Engineer: The target is an archaeal DUF2283 domain-containing protein: MNKFNFDYSEYSDILHIHKDGYVTKGSAEVGDFTLDFDSNEEIVGIEIENASEFFNNLDIDKVSLNEMKGAEFVIDKRNPQCNLIFLKLQLQNSIKKIPIPMPVVA

The starting nanobody, numbered sequentially along its chain, is: QVQLVESGGGSVQAGGSLRLSCAASGQTSSIRTVGWFRQAPGKEREGVAALITSDGSTYYADSVKGRFTVSLDNAKNTVYLQMNSLKPEDTALYYCAAARLKIRGPYLQGLYDYWGQGTQVTVSA

Predicted structure:
Amino acid sequence: MNKFNFDYSEYSDILHIHKDGYVTKGSAEVGDFTLDFDSNEEIVGIEIENASEFFNNLDIDKVSLNEMKGAEFVIDKRNPQCNLIFLKLQLQNSIKKIPIPMPVVA
Amino acid sequence: QVQLVESGGGSVQAGGSLRLSCAASGQTSSIRTVGWFRQAPGKEREGVAALITSDGSTYYADSVKGRFTVSLDNAKNTVYLQMNSLKPEDTALYYCAAARLKIRGPYLQGLYDYWGQGTQVTVSA
């Protein structure tokens, strides 16, 4: 399993999750999400703007984001029509698994 | 639907210059990124440059940085690739591509929605 680095800034309200040891070569913006890609066009990072608003709709408040102990993601490519990104957030008292469907680029 | 038509390809000697044009038509208001890609015989297609239409930000592959410049003429719905100090290694079929996403970098060809037919650039030693 790859290690992840994460950061949530209450000031900017941005959650950033990145695979440790991977280098970003480009990025693409999809809504409030920015996907970072390496030289093989694999997703190596995710940046979520307006994170408190996004996660509040999932009953994860700003305090929980500030106190988060871990964050990682897994990309499920089994559906050729749509990549599915699973976020796994280790909050202080719980673990949340959040599926995010993303369009597959042909 | 968006249609892209490249022009300006041709033959030049090493050290020379060419300017490629990419004229866009159709539902162009949806385009957020225009990119230039190239494919030499026997090689995979590779990214050359990209331009973000909303703010004019540009990105270049390392192999062309400092020699190539991408620009946009909004009035003509046309993106240009100015190629200076051309080398034989720049010989390739050059493609214009457009995406509905903002793509920051010249590499992510799989994210481009519309493609032109290509224009040949040949650089002789």

Where do they meet?

Analyst: The nanobody's CDR3 loop runs along the target's Lys25 to Val30 strand and reaches Phe37, Glu41 and Val105. All structures and binding outcomes here are computer predictions, not measurements. Each variant is compared with its parent, the best design so far.

Engineer: Will the target be bound less tightly after L101R+L108F+L111D?

Analyst: Yes, less tightly, by prediction. In the parent, these CDR3 leucines lie against the target's Val30, Phe37 and Val105, among others. The variant has no reliable pose. Charges may suit those greasy surfaces poorly, but no mutation can be singled out.

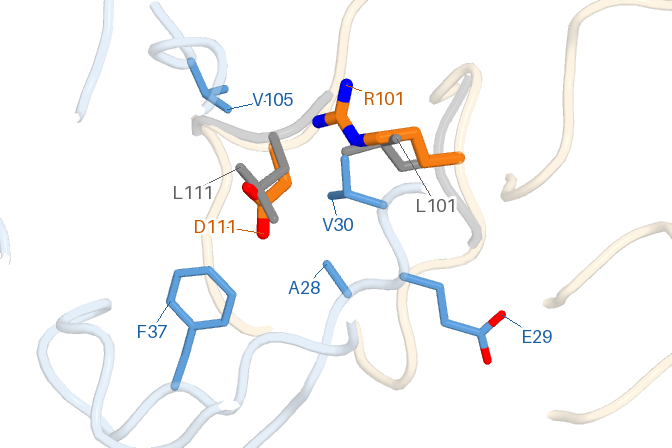
L101R and L111D laid onto the parent's pose near target Val30, Phe37 and Val105, with old side chains gray, new ones orange and target residues blue. Each close-up shows one of several predicted models, with close polar atoms joined by dashes; the text counts only contacts that most of the models share.

Engineer: Does K102Y+Q109E leave binding intact?

Analyst: No, it is predicted to impair binding. The parent's Lys102 pairs backbones with target Glu29, and its Gln109 backbone hydrogen-bonds to target Glu41. The variant's placement is uncertain, but removing a positive charge and adding a negative one near two glutamates is plausibly unfavorable.

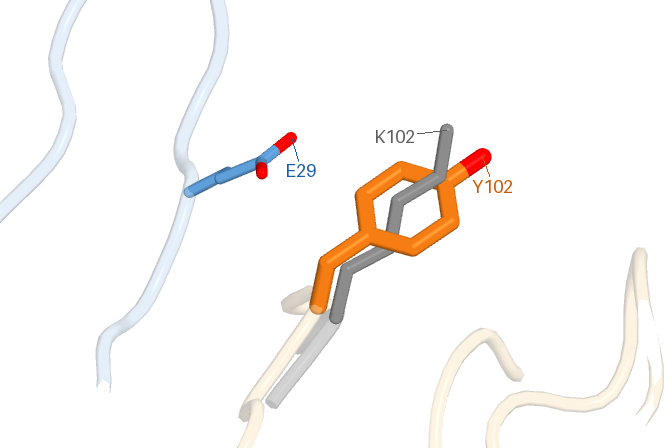
K102Y beside target Glu29.

Engineer: Is the L108Y variant going to bind the target worse?

Analyst: Yes, worse in the model. Binder Leu108 rests against the target's Gly26, Ser27, Phe37 and Glu41. Tyrosine yields no dependable pose, perhaps because its ring is too bulky there.

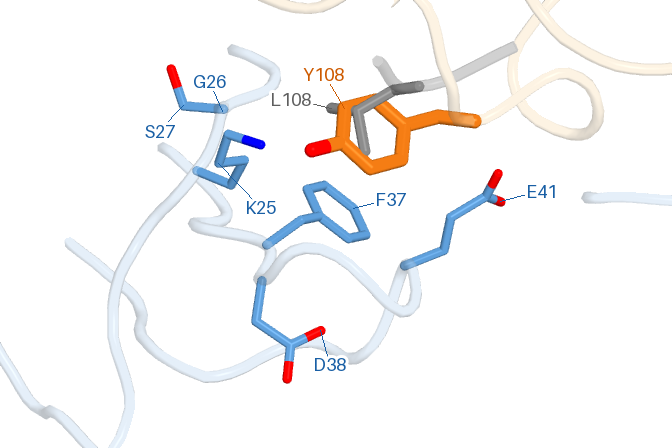
L108Y among target Gly26, Ser27, Phe37 and Glu41.

Engineer: Will G110N loosen the hold on the target?

Analyst: No, the predicted hold is about equal. Binder Gly110 only grazes the target. Asparagine adds a backbone hydrogen bond with target Ala106, while binder Gln109 loses its bond to target Glu41, possibly an even trade.

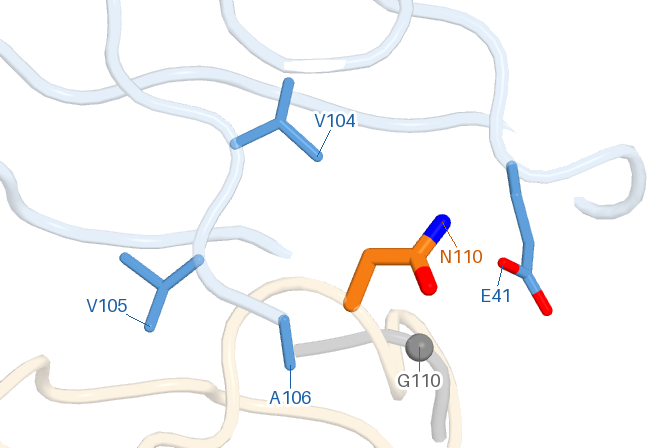
G110N near target Glu41 and Ala106.

Engineer: Does binding survive L111S+Y112V?

Analyst: It is expected to suffer. Binder Leu111 covers target Phe37 and Val105, whereas Tyr112 has no lasting contact. With no trustworthy pose, the loss of hydrophobic cover is only a likely explanation.

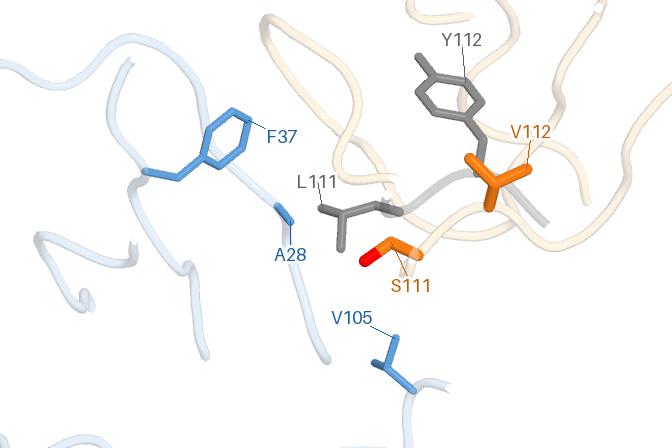
L111S and Y112V with target Phe37 and Val105.

Engineer: Is R104S+Y107G going to bind worse?

Analyst: No, better by prediction, and it becomes the parent. Binder Ser104 keeps arginine's backbone pairing with target Ser27, and Lys102 takes over the salt bridge to target Glu29. Gly107 gives up tyrosine's contact with target Lys25, and the backbone bond to target Glu41 passes from binder Gln109 to Leu108. Smaller residues may let the loop settle better.

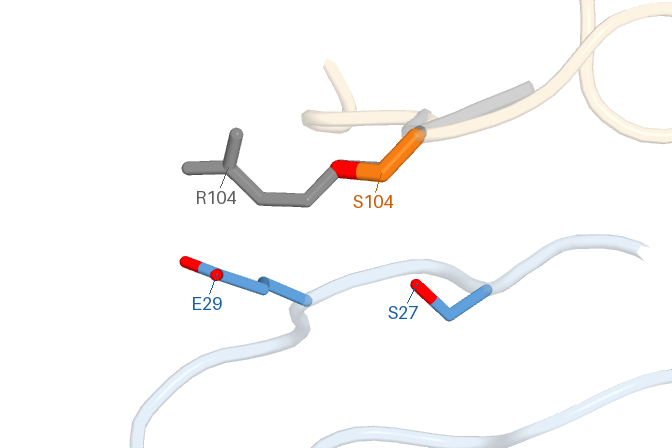
R104S beside target Ser27 and Glu29.

Engineer: Will the target be held less tightly after G110M?

Analyst: No, about as tightly in the model. Where binder Gly110 skims target Val105, methionine lies against target Phe37 and Glu41. The added contact brings no evident benefit, so glycine stays.

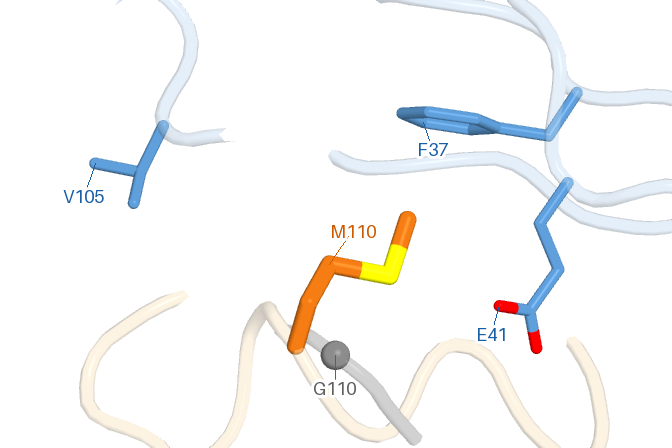
G110M near target Phe37, Glu41 and Val105.

Engineer: Does I103E leave binding intact?

Analyst: No, predicted binding is far weaker, with no credible pose. Binder Ile103 only brushes target Ser27 and Ala28, but it sits between two residues that pair backbones with that strand. A charge there may be costly to bury.

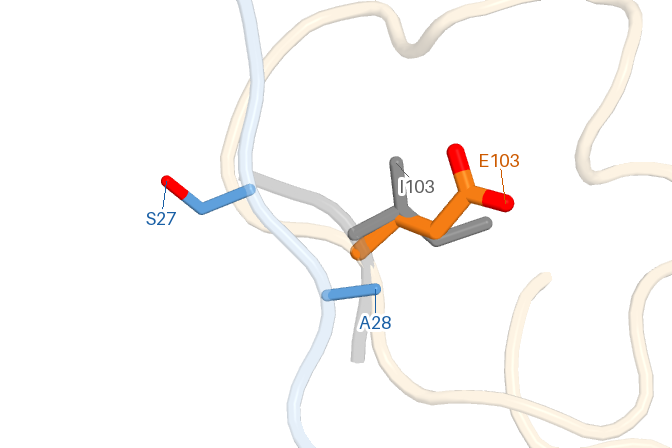
I103E beside target Ser27 and Ala28.

Engineer: Is L101F+L111F+D113G going to bind worse?

Analyst: No, it is predicted to bind better and is carried forward. The pose shifts. Binder position 101 goes from slight contact to covering target Val30, Pro103 and Val105, while 111 moves from target Val105 to Val30 and Leu35. Gly113, replacing an aspartate without steady contact, skims the target's tail. Binder Arg100 now bonds to target Ala106's backbone, and Ile103 meets target Phe37. The rings probably fill the hydrophobic surface better, though the three mutations share the credit.

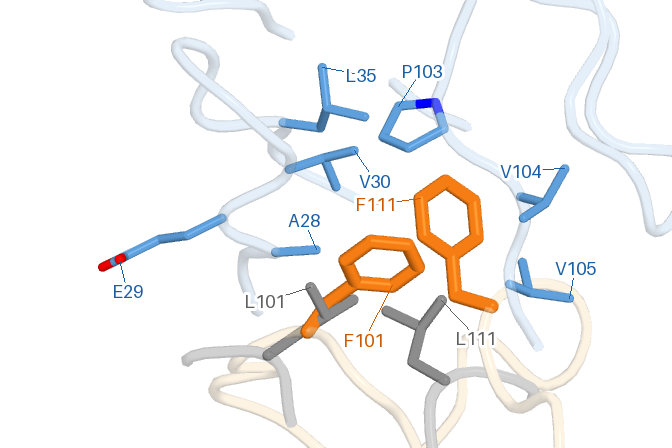
L101F and L111F near target Val30, Leu35, Pro103 and Val105.

Engineer: Will S104N+Q109T+G113L weaken the grip?

Analyst: Yes, the computed grip is much weaker. Binder Asn104 adds hydrogen bonds to target Ser27 and Glu29, Thr109 adds one to Glu41, and Leu113 leans on Ala106. Yet binder Arg100 loses target Ala106, and Phe101 loses target Val105. Leucine may crowd them away, at a cost the new bonds cannot repay.

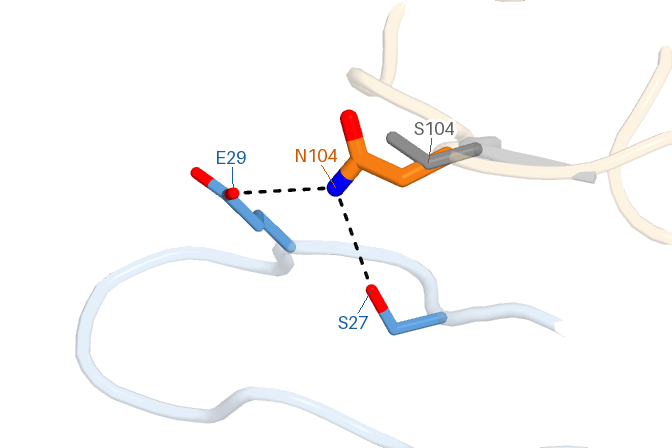
S104N beside target Ser27 and Glu29.

Engineer: Does L108G leave binding intact?

Analyst: Yes, and it improves predicted binding, making this the parent. Binder Gly108 keeps the backbone bond to target Glu41 but surrenders leucine's contact with Phe37, which binder Phe111 now reaches. Binder Ile103 gains target Ala28 and Pro106 gains target Lys25, although framework Asp62 loses its salt bridge to that lysine. Removing the side chain seems to make room for its neighbors, consistent with tyrosine's earlier result.

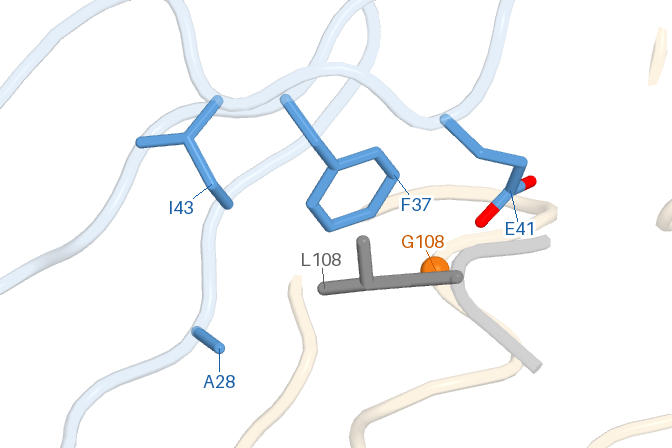
L108G near target Ala28, Phe37, Glu41 and Ile43.

Engineer: Is Y112L+G113T going to bind worse?

Analyst: Yes, worse by prediction. Both binder positions graze target Val105 before and after, but Arg100 no longer rests on target Ala106, Pro106 on Lys25, or Phe111 on Phe37. The effect looks indirect, perhaps through the loop's shape.

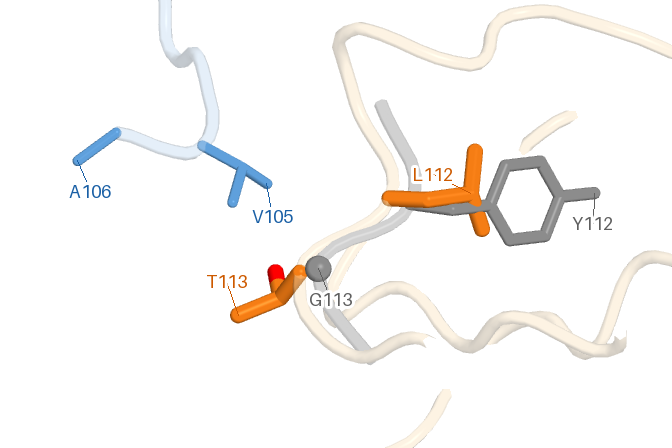
Y112L and G113T near target Val105 and Ala106.

Engineer: Will the target be bound less tightly after V34L?

Analyst: No, about equally in the model, so the parent stands. This CDR1 position makes no steady target contact with either side chain.

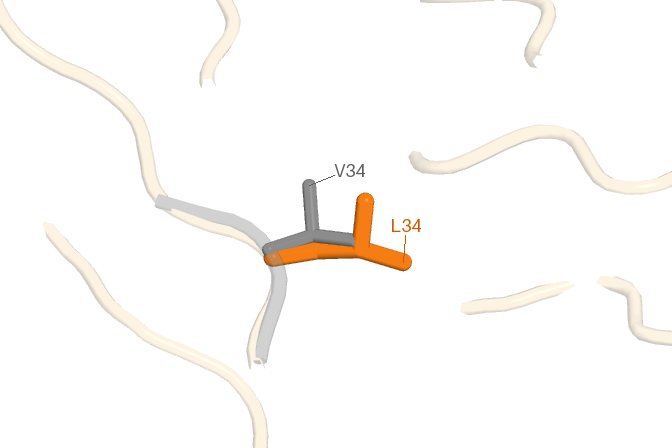
V34L, with no target residue close enough to draw.

Engineer: Does S30I+V34L preserve binding?

Analyst: Yes, predicted binding is essentially untouched, and neither mutation is kept. These CDR1 positions remain off the interface. Binder Arg100 gains contact with target Val105, while Pro106 loses target Lys25.

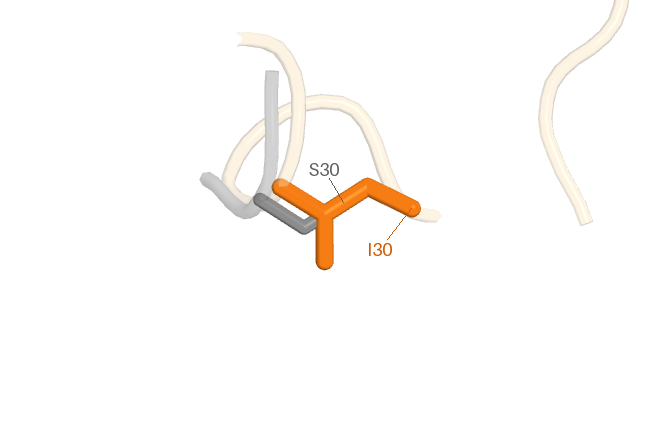
S30I, with no target residue close enough to draw.

Engineer: Is R100E+G108L+G110T going to bind worse?

Analyst: Yes, far worse by prediction. Binder Arg100 hydrogen-bonds to the backbone of target Val104, Val105 and Ala106; glutamate cannot donate such bonds and loses contact. Thr110, like glycine, only skims the target. Leu108 regains target Phe37 and the Asp62 salt bridge returns, but binder Phe101, Ile103 and Pro106 each lose a contact. Both losing arginine and restoring leucine probably contribute.

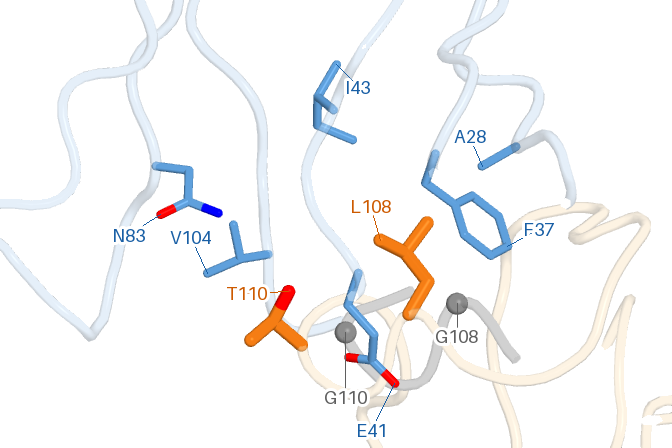
G108L and G110T near target Phe37, Glu41 and Val104.

Engineer: Will F101I+F111L+G113D loosen binding?

Analyst: Yes, the model has it much looser. Binder Ile101 retains only target Val30. Phe111 spans target Ala28, Val30, Leu35, Phe37 and Ile43, but leucine keeps only Phe37. Asp113 has no lasting contact, and binder Arg100 and Tyr114 stop resting on target Ala106. Smaller side chains seem to underfill the patch, though aspartate may also matter.

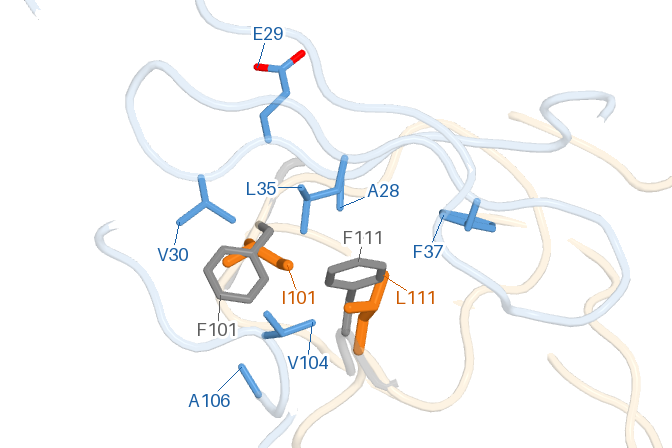
F101I and F111L near target Val30, Leu35 and Phe37.

Engineer: Does I103G+G107S+G108A leave binding intact?

Analyst: No, it severely impairs predicted binding, leaving no convincing pose. The variant removes the binder isoleucine that covers target Ala28 and Phe37, and adds side chains at two glycines near target Glu41. Lost packing or a less accommodating backbone could be responsible.

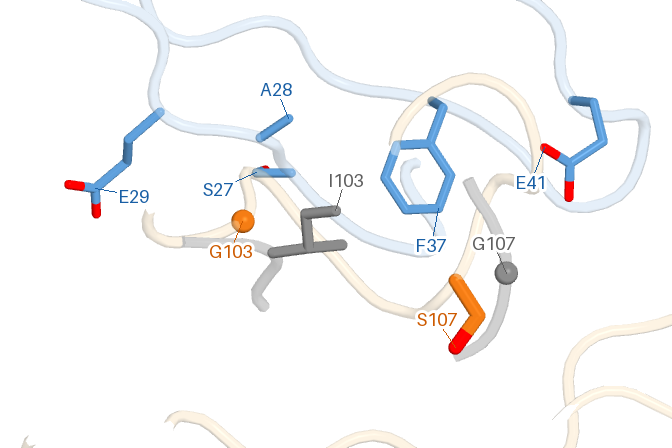
I103G and G107S laid onto the parent's pose near target Ala28, Phe37 and Glu41.

Engineer: Which design is best overall?

Analyst: The one carrying L101F+R104S+Y107G+L108G+L111F+D113G, predicted to bind far better than the start, with a confidently modelled interface: QVQLVESGGGSVQAGGSLRLSCAASGQTSSIRTVGWFRQAPGKEREGVAALITSDGSTYYADSVKGRFTVSLDNAKNTVYLQMNSLKPEDTALYYCAAARFKISGPGGQGFYGYWGQGTQVTVSA

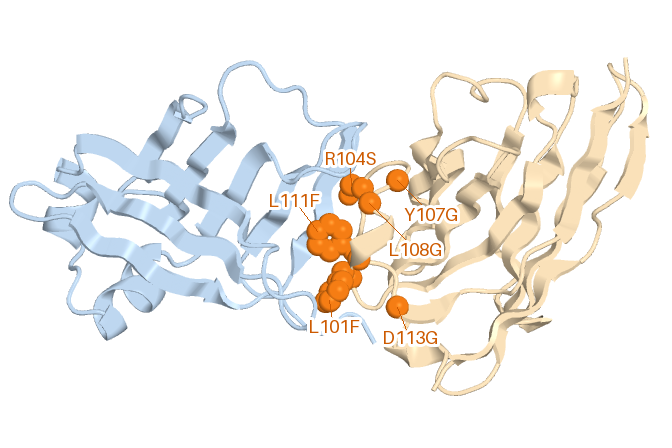
The final complex, with the target pale blue, the binder pale orange and side chains that differ from the start as orange spheres.

Engineer: What does this target want from a binder?

Analyst: The predictions favor a CDR3 that pairs with the target's strand and covers the neighboring hydrophobic patch. Binder Lys102 and Ser104 pair backbones with target Glu29 and Ser27. Phenylalanines at 101 and 111, with Ile103, cover the surface around target Val30, Leu35, Phe37 and Val105. Binder Arg100 donates hydrogen bonds to the target's tail, while the backbones of Gly108 and Gln109 hold target Glu41.

They also favor glycine at binder 108 and, on evidence from combined mutations, at 107 and 113. Avoid glutamate at 103, bulk at 108 and, more tentatively, charged or smaller residues at 101 and 111 or the loss of Arg100. Extra contacts at 110 and the CDR1 mutations tried offer no predicted gain.